The starting design was an antibody Fv positioned against the ubiquitin-like domain of Xenopus laevis homocysteine-responsive endoplasmic reticulum-resident ubiquitin-like domain member 2 protein.

Target: VTLVIKAPNQKYDDQTINCFLDWTVEKLKSHLSKVYPSKPSAKDQRLVYSGKLLLDHLLLKDVLRKQDEYHMVHLVCASR

Starting Fv: VH: QVHLVQSGAEVKEPGSSVTVSCKASGGSLSKSGVSWVRQAPGQGLEWMGGINPSYDIITSAQRFQGRVTFTADESTTTVYMDLSSLRSDDTAVYYCARTVETVGSGLLQELSGYFDSWGQGTLVTVSS VL: EIVMTQSPATLSLSSGERATLSCRASRSINRLLAWYQQKPGQAPRLLIYDASKLATGFSARFAGSGSGTEFTLTISSLQSEDSAIYYCQQSVDFWDFTFGQGTKVEIK

Modelled complex:
Amino acid sequence: VTLVIKAPNQKYDDQTINCFLDWTVEKLKSHLSKVYPSKPSAKDQRLVYSGKLLLDHLLLKDVLRKQDEYHMVHLVCASR
Amino acid sequence: QVHLVQSGAEVKEPGSSVTVSCKASGGSLSKSGVSWVRQAPGQGLEWMGGINPSYDIITSAQRFQGRVTFTADESTTTVYMDLSSLRSDDTAVYYCARTVETVGSGLLQELSGYFDSWGQGTLVTVSS
Amino acid sequence: EIVMTQSPATLSLSSGERATLSCRASRSINRLLAWYQQKPGQAPRLLIYDASKLATGFSARFAGSGSGTEFTLTISSLQSEDSAIYYCQQSVDFWDFTFGQGTKVEIK
Repeated sequence: VTLVIKAPNQKYDDQTINCFLDWTVEKLKSHLSKVYPSKPSAKDQRLVYSGKLLLDHLLLKDVLRKQDEYHMVHLVCASR
Repeated sequence: QVHLVQSGAEVKEPGSSVTVSCKASGGSLSKSGVSWVRQAPGQGLEWMGGINPSYDIITSAQRFQGRVTFTADESTTTVYMDLSSLRSDDTAVYYCARTVETVGSGLLQELSGYFDSWGQGTLVTVSS
Repeated sequence: EIVMTQSPATLSLSSGERATLSCRASRSINRLLAWYQQKPGQAPRLLIYDASKLATGFSARFAGSGSGTEFTLTISSLQSEDSAIYYCQQSVDFWDFTFGQGTKVEIK
């Protein structure tokens, strides 16, 4: 499945990543800590999808809408 | 209990820029953001964008991208909106509003957003 | 972009009547809806959040309901101070908020 990772700031372009529906959100955050340009620590990441804050234990297949071709996920990191 | 106080009315020429300030008093904005909402005469409310320095959020509605800039001075608890390349249809009252985000209880954590405190508004008139 | 459509555009009622205002979303917004009251010459005031929770300073005469795409604001016994324009607002798109166009409530 394809995710578009959007930062709600003016610092980073959208990042397209491929992931698997059997990943947990925790696994996704770990992946983003390695591949997203700012390399944010998984602890500092908040992921927002379709009005919901994604909790670490959830599986992507249980949160992503299956009919969508692309999934927009907002990556919000605490400053400081 | 947070009070938002905006700068005064402005009259501007087409093609110029305006900066509207929004100062918080009676509380802190450290965890809440500020949105800007405008209202042309006789028209409805239009969200323009906003800022939350605590979470590195700076964003604008697509129709204003490239023309609007939001900044914050945390030492004075003041947020600024700069709108450039003004046109006559930018004549409006510009409001700042505290943007509250809350996480609901339940199995899936819904993230609500709403504006619980509003500035008094700043009339910006763009003459023709 | 999520389009919020309010109806009716204007609601003219007598004092003491029940007012019913509708707000519809172009796609599901769950319960992520707020209502605002705006009187002439004033800033909007938060009235309802999370579809049904009453903001501080408003009478229990105001009630919000709905989920998904259809929402209702009800004023159980309309009073003269309730004459205002009412706006709904969605927050399901992260920091991409939209308002309905408003419903004007006036007393005959």

Numbering is sequential along each chain; binder residues are marked VH or VL, and all others belong to the target. CDR-H2 lay against Pro8, Asn9, Lys11 and the stretch from Val76 to Ser79. CDR-H3 followed the loop from Gly51 to Leu55, while CDR-L3 reached the strand residues Val48, His74 and Val76. All structures and binding changes were computed, and none was checked by measurement.

## Round 1: VH 56 and VL 92

In VH p.Asp56Arg / VL p.Val92Ile, the original aspartate had hydrogen-bonded to Asn9 and formed a salt bridge with Lys11, while the valine had shared a backbone hydrogen bond with Gly51. Computed binding went down. VL Ile92 kept that bond and added Ser50, but VH Arg56 turned toward Ala78 and Ser79, probably repelled by the positive Lys11.

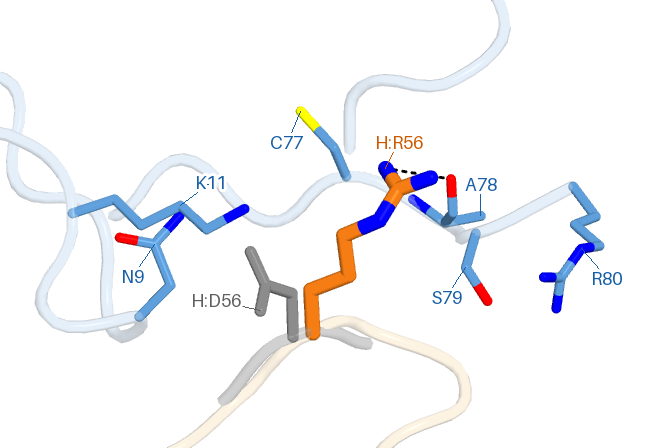
VH p.Asp56Arg is shown with the old side chain gray, the new one orange and target residues, including Asn9, Lys11 and Ser79, blue. Throughout, dashed lines are the polar contacts of just the one model drawn; only those that persist from model to model count as bonds in the text.

## Round 2: VH 108 and 111

VH p.Leu108Lys / p.Leu111Gly replaced one leucine resting on Lys52 and another that touched Val48 and bonded to the Gly51 backbone. The pair was predicted to be deleterious. Neither new residue held a steady contact, and VH Gln109 lost its backbone bond to Leu53. Glycine may have loosened the loop, and lysine may have been repelled by Lys52.

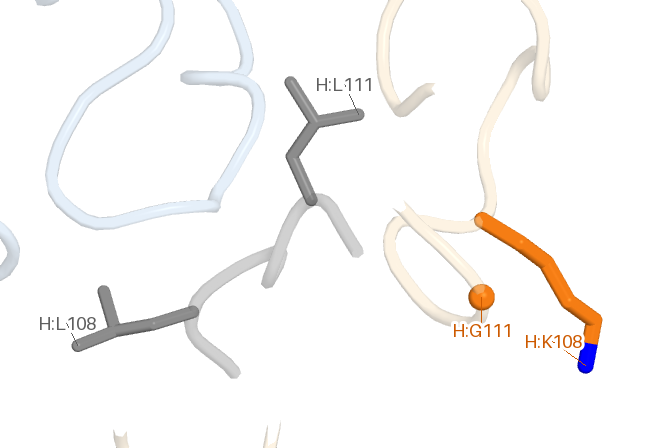
VH p.Leu108Lys / p.Leu111Gly is shown with the old binder laid onto the new pose.

## Round 3: VH 55 and VL 32

Before VH p.Tyr55Ser / VL p.Leu32Phe, the tyrosine had covered Val76 and Ala78, and the leucine had met Gly51. This variant came out far behind in the prediction. It could not be placed reliably on the target, so no contacts were available to explain the drop.

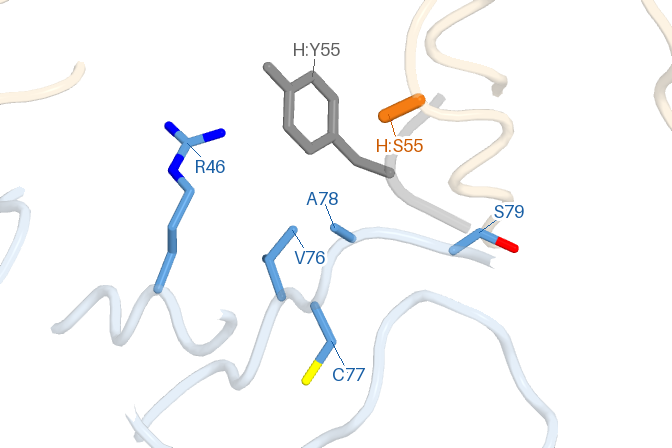
VH p.Tyr55Ser appears with target Arg46, Val76 and Ala78.

## Round 4: VH 58 and 107

VH p.Ile58Asn / p.Leu107Glu changed an isoleucine bonded to Pro8 through its backbone and a leucine that only grazed Leu55. Computed binding went up, making this the baseline. VH Asn58 kept the bond, VH Glu107 had no stable partner, and VH Gln109 settled against Leu53. Polar side chains may have suited positions where hydrophobic ones buried little against the target.

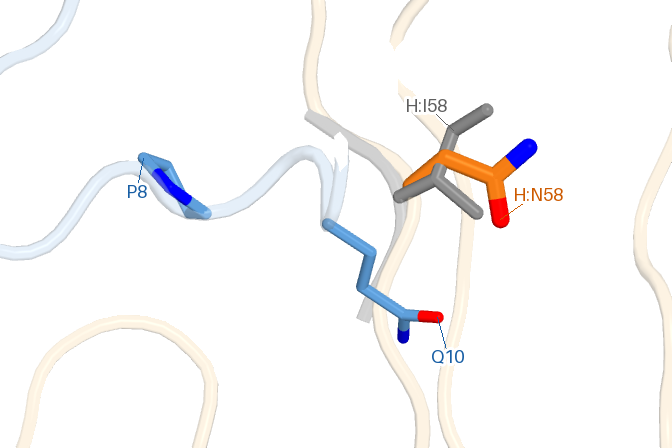
VH p.Ile58Asn is drawn beside target Pro8 and Gln10.

## Round 5: VH 54 and 56

Next came VH p.Ser54Gln / p.Asp56Tyr. The serine had shared a backbone bond with Ser79, and the aspartate had engaged Asn9, Lys11 and Ser79. Predicted binding fell steeply. VH Gln54 still bonded to Ser79, but VH Tyr56 lay along Cys77 to Ser79, suggesting that this packing could not replace the lost bonds to Asn9 and Lys11.

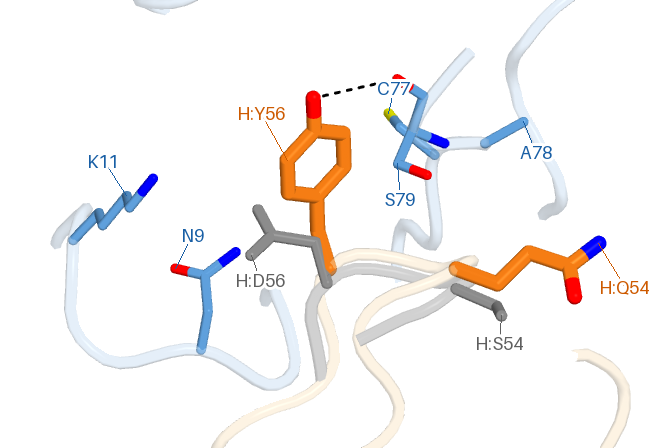
VH p.Ser54Gln / p.Asp56Tyr appears with target Asn9, Lys11 and Cys77 to Ser79.

## Round 6: VH 56 and 57

VH p.Asp56Thr / p.Ile57Val removed the same aspartate and shortened an isoleucine spanning Pro8 and Val76. The combination was predicted to be strongly deleterious. VH Thr56 bonded to the Cys77 backbone instead of Asn9 and Lys11, and VH Val57 reached only Pro8. These losses apparently outweighed gains elsewhere, including a salt bridge from VH Glu101 to Arg46.

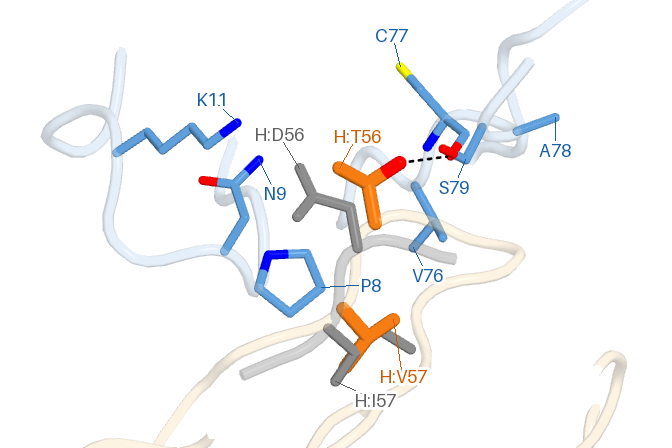
VH p.Asp56Thr / p.Ile57Val is shown among target Pro8, Asn9, Lys11, Val76 and Cys77.

## Round 7: VH 54 and 57

VH p.Ser54Thr / p.Ile57Leu made conservative substitutions at the serine bonded to Ser79 and the isoleucine on Pro8 and Val76. The design came out behind in the prediction. VH Thr54 kept its backbone bond, but VH Leu57 lost Val76 and VH Tyr55 slipped off Ala78. Since leucine and isoleucine are isomers, side-chain shape probably mattered here.

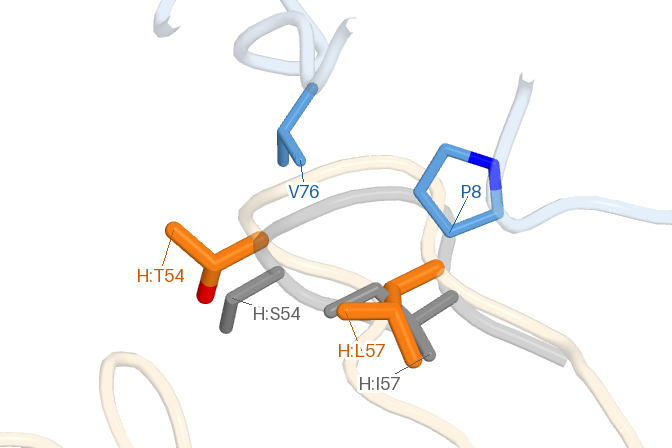
VH p.Ser54Thr / p.Ile57Leu is drawn with target Pro8 and Val76.

## Round 8: VH 56 and VL 94

VH p.Asp56Asn / VL p.Phe94Trp neutralized the partner of Lys11 and enlarged a ring nestled among Pro8, Val48, His74 and Val76. Computed binding went down sharply. No dependable pose emerged, leaving charge loss and crowding as conjectures.

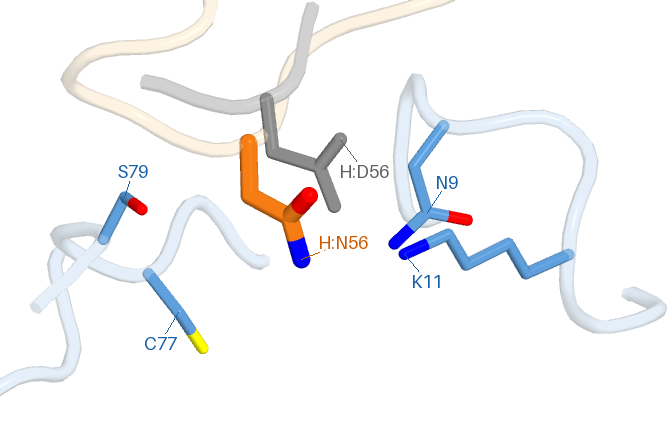
VH p.Asp56Asn appears with target Asn9, Lys11, Cys77 and Ser79.

## Round 9: VH 54 and 107

In VH p.Ser54Asp / p.Glu107Asp, the serine had bonded to Ser79 and the glutamate had lacked a lasting contact. The pair was predicted to be neutral, and the baseline stayed. VH Asp54 retained the bond and VH Asp107 remained free, though VH Tyr55 lost contact with Arg46. A bond made through the backbone can survive a side-chain swap, which likely explained the tolerance.

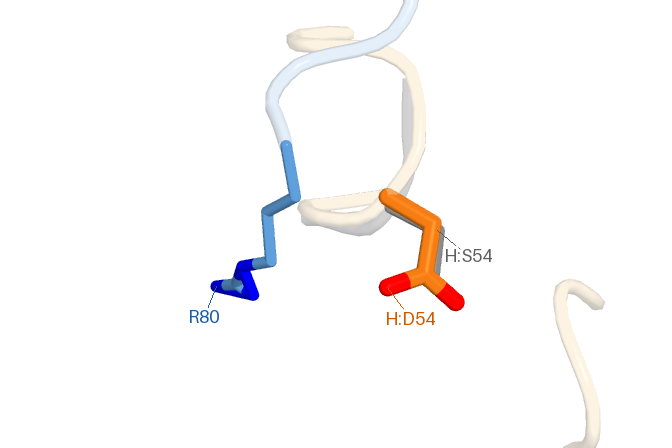
VH p.Ser54Asp is shown near target Arg80.

## Round 10: VH 109 and VL 92

VH p.Gln109Arg / VL p.Val92Phe replaced a glutamine lying across Leu53 and Leu55 and a valine that touched Ser50 and bonded to Gly51. The variant came out ahead in the prediction and became the baseline. VH Arg109 preserved both leucine contacts and the backbone bond to Leu53. VL Phe92 gave up its hydrogen bond but covered Ser50 and Gly51, perhaps because glycine leaves room for a flat ring.

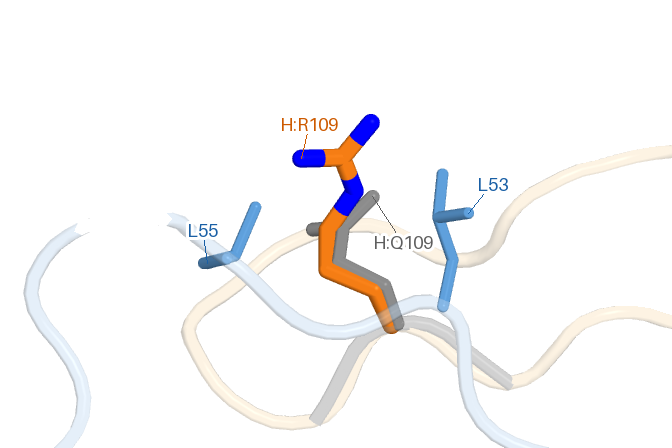
VH p.Gln109Arg appears beside target Leu53 and Leu55.

## Round 11: VH 57 and VL 30

VH p.Ile57His / VL p.Asn30Ile altered the isoleucine bridging Pro8 and Val76 and an asparagine skimming Ser50 and Lys52. A large drop in computed binding followed. VL Ile30 stayed peripheral, while VH His57 kept only Pro8, again suggesting that the reach to Val76 mattered.

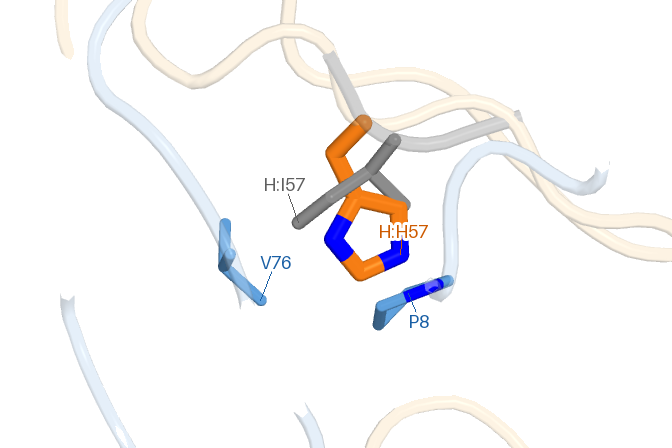
VH p.Ile57His is drawn with target Pro8 and Val76.

## Round 12: VH 108 and 113

Before VH p.Leu108His / p.Gly113Leu, the leucine had leaned on Lys52 and the glycine had had no consistent target partner. The substitutions were predicted to be beneficial together and joined the baseline. VH His108 only brushed Lys52, and VH Leu113 made no steady contact. The gain may have come from a rearranged loop: VH Glu101 formed a salt bridge with Arg46 and VH Glu110 met Lys52, although VH Val103 left Leu53.

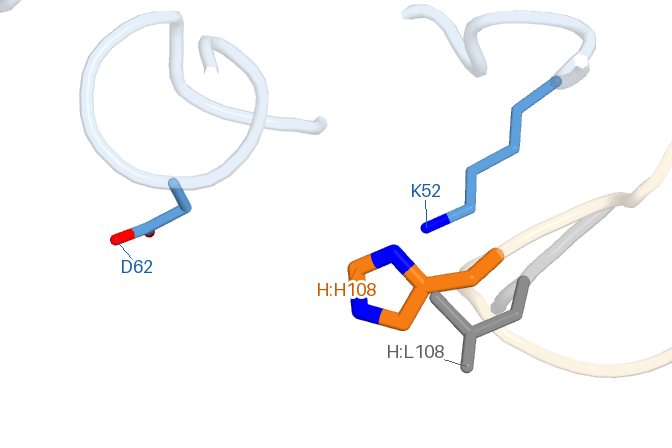
VH p.Leu108His is shown with target Lys52 and Asp62.

## Round 13: VH 111 and VL 27

VH p.Leu111Ile / VL p.Arg27Thr changed the leucine contacting Val48 and Gly51 and an arginine near the like-charged Arg65. Computed binding held about level, so neither was kept. VH Ile111 preserved both contacts and added Lys52, while VH Arg109 lost its packing against Leu53. VL Thr27 removed the charge pairing without evident benefit.

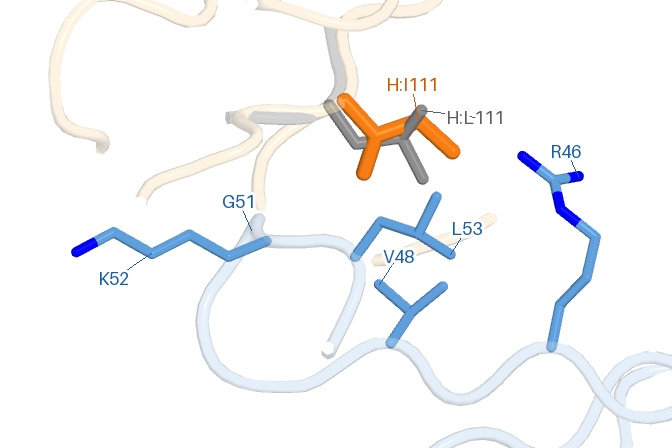
VH p.Leu111Ile appears among target Val48, Gly51, Lys52 and Leu53.

## Round 14: VH 58 and VL 27

VH p.Asn58Leu / VL p.Arg27Gln replaced the asparagine bonded to Pro8 and the same arginine near Arg65. The prediction was neutral, leaving the baseline unchanged. VH Leu58 kept the backbone bond and added Asn9 and Gln10, while VL Gln27 had no regular contact. Any repulsion from Arg65 again seemed to matter little.

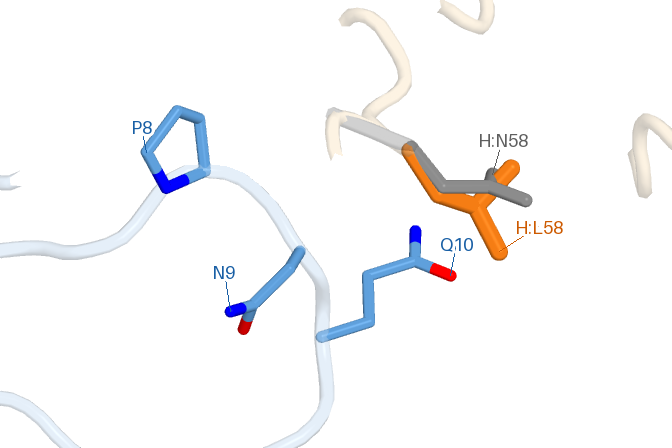
VH p.Asn58Leu is drawn beside target Pro8, Asn9 and Gln10.

## Round 15: VH 57 and VL 94

VH p.Ile57Trp / VL p.Phe94Asp changed two residues that shared Pro8 and Val76; the phenylalanine had also covered Val48 and His74. The design fell far behind in the prediction. VH Trp57 touched only Pro8, and VL Asp94 kept Val48 and His74 while bonding to the Gly51 backbone. Neither reached Val76, and placing a charge on this largely hydrophobic patch was probably costly.

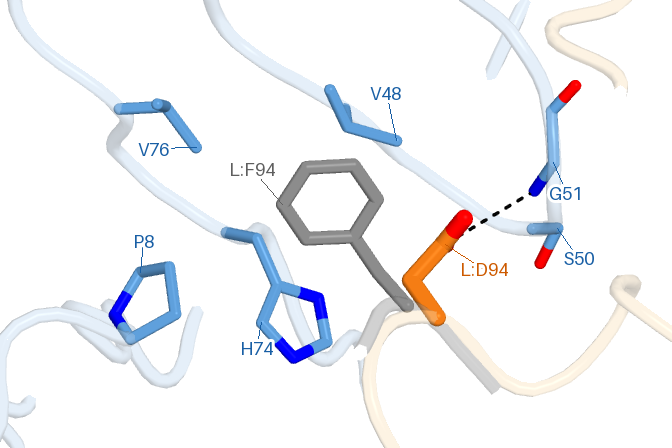
VL p.Phe94Asp is shown with target Pro8, Val48, Gly51, His74 and Val76.

## The resulting design

The best design was the round 12 baseline, whose predicted binding was far above that of the start. It carried VH p.Ile58Asn / p.Leu107Glu / p.Leu108His / p.Gln109Arg / p.Gly113Leu and VL p.Val92Phe. In its confidently modelled interface, VH Glu107 also hydrogen-bonded to target His57.

Final Fv: VH: QVHLVQSGAEVKEPGSSVTVSCKASGGSLSKSGVSWVRQAPGQGLEWMGGINPSYDINTSAQRFQGRVTFTADESTTTVYMDLSSLRSDDTAVYYCARTVETVGSGEHRELSLYFDSWGQGTLVTVSS VL: EIVMTQSPATLSLSSGERATLSCRASRSINRLLAWYQQKPGQAPRLLIYDASKLATGFSARFAGSGSGTEFTLTISSLQSEDSAIYYCQQSFDFWDFTFGQGTKVEIK

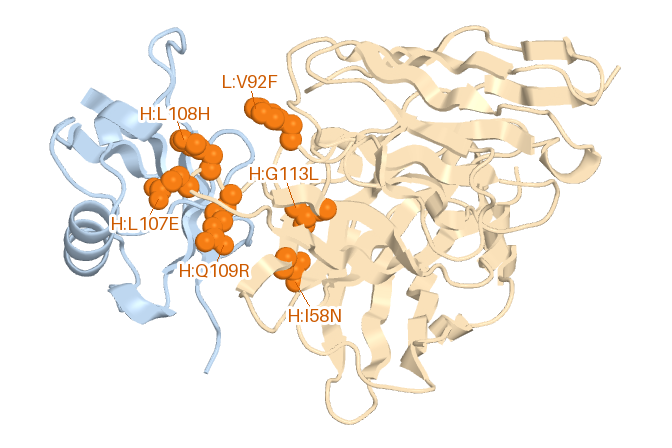
The final complex is shown with the target pale blue, the binder pale orange and the substituted side chains as orange spheres.

## What this target wants

The predictions favored a hydrophobic core around Pro8, Val48 and Val76, built from VH Tyr55, VH Ile57, VL Phe94 and leucine or isoleucine at VH 111. Beside it, they favored the short, acidic VH Asp56 facing Asn9 and Lys11. Gains came around that core, in designs with an aromatic ring at VL 92, a long side chain at VH 109, polar residues at VH 58 and 107, and VH His108 together with VH Leu113. VH 54 and 58, which bonded through their backbones, tolerated variety, as did VL 27.

Because substitutions came in pairs, their individual effects remain inferences. The predictions argued most consistently against removing the negative charge at VH 56 or changing the shape of VH Ile57. They also disfavored designs with serine at VH 55, glycine at VH 111, or a bulkier or charged residue at VL 94.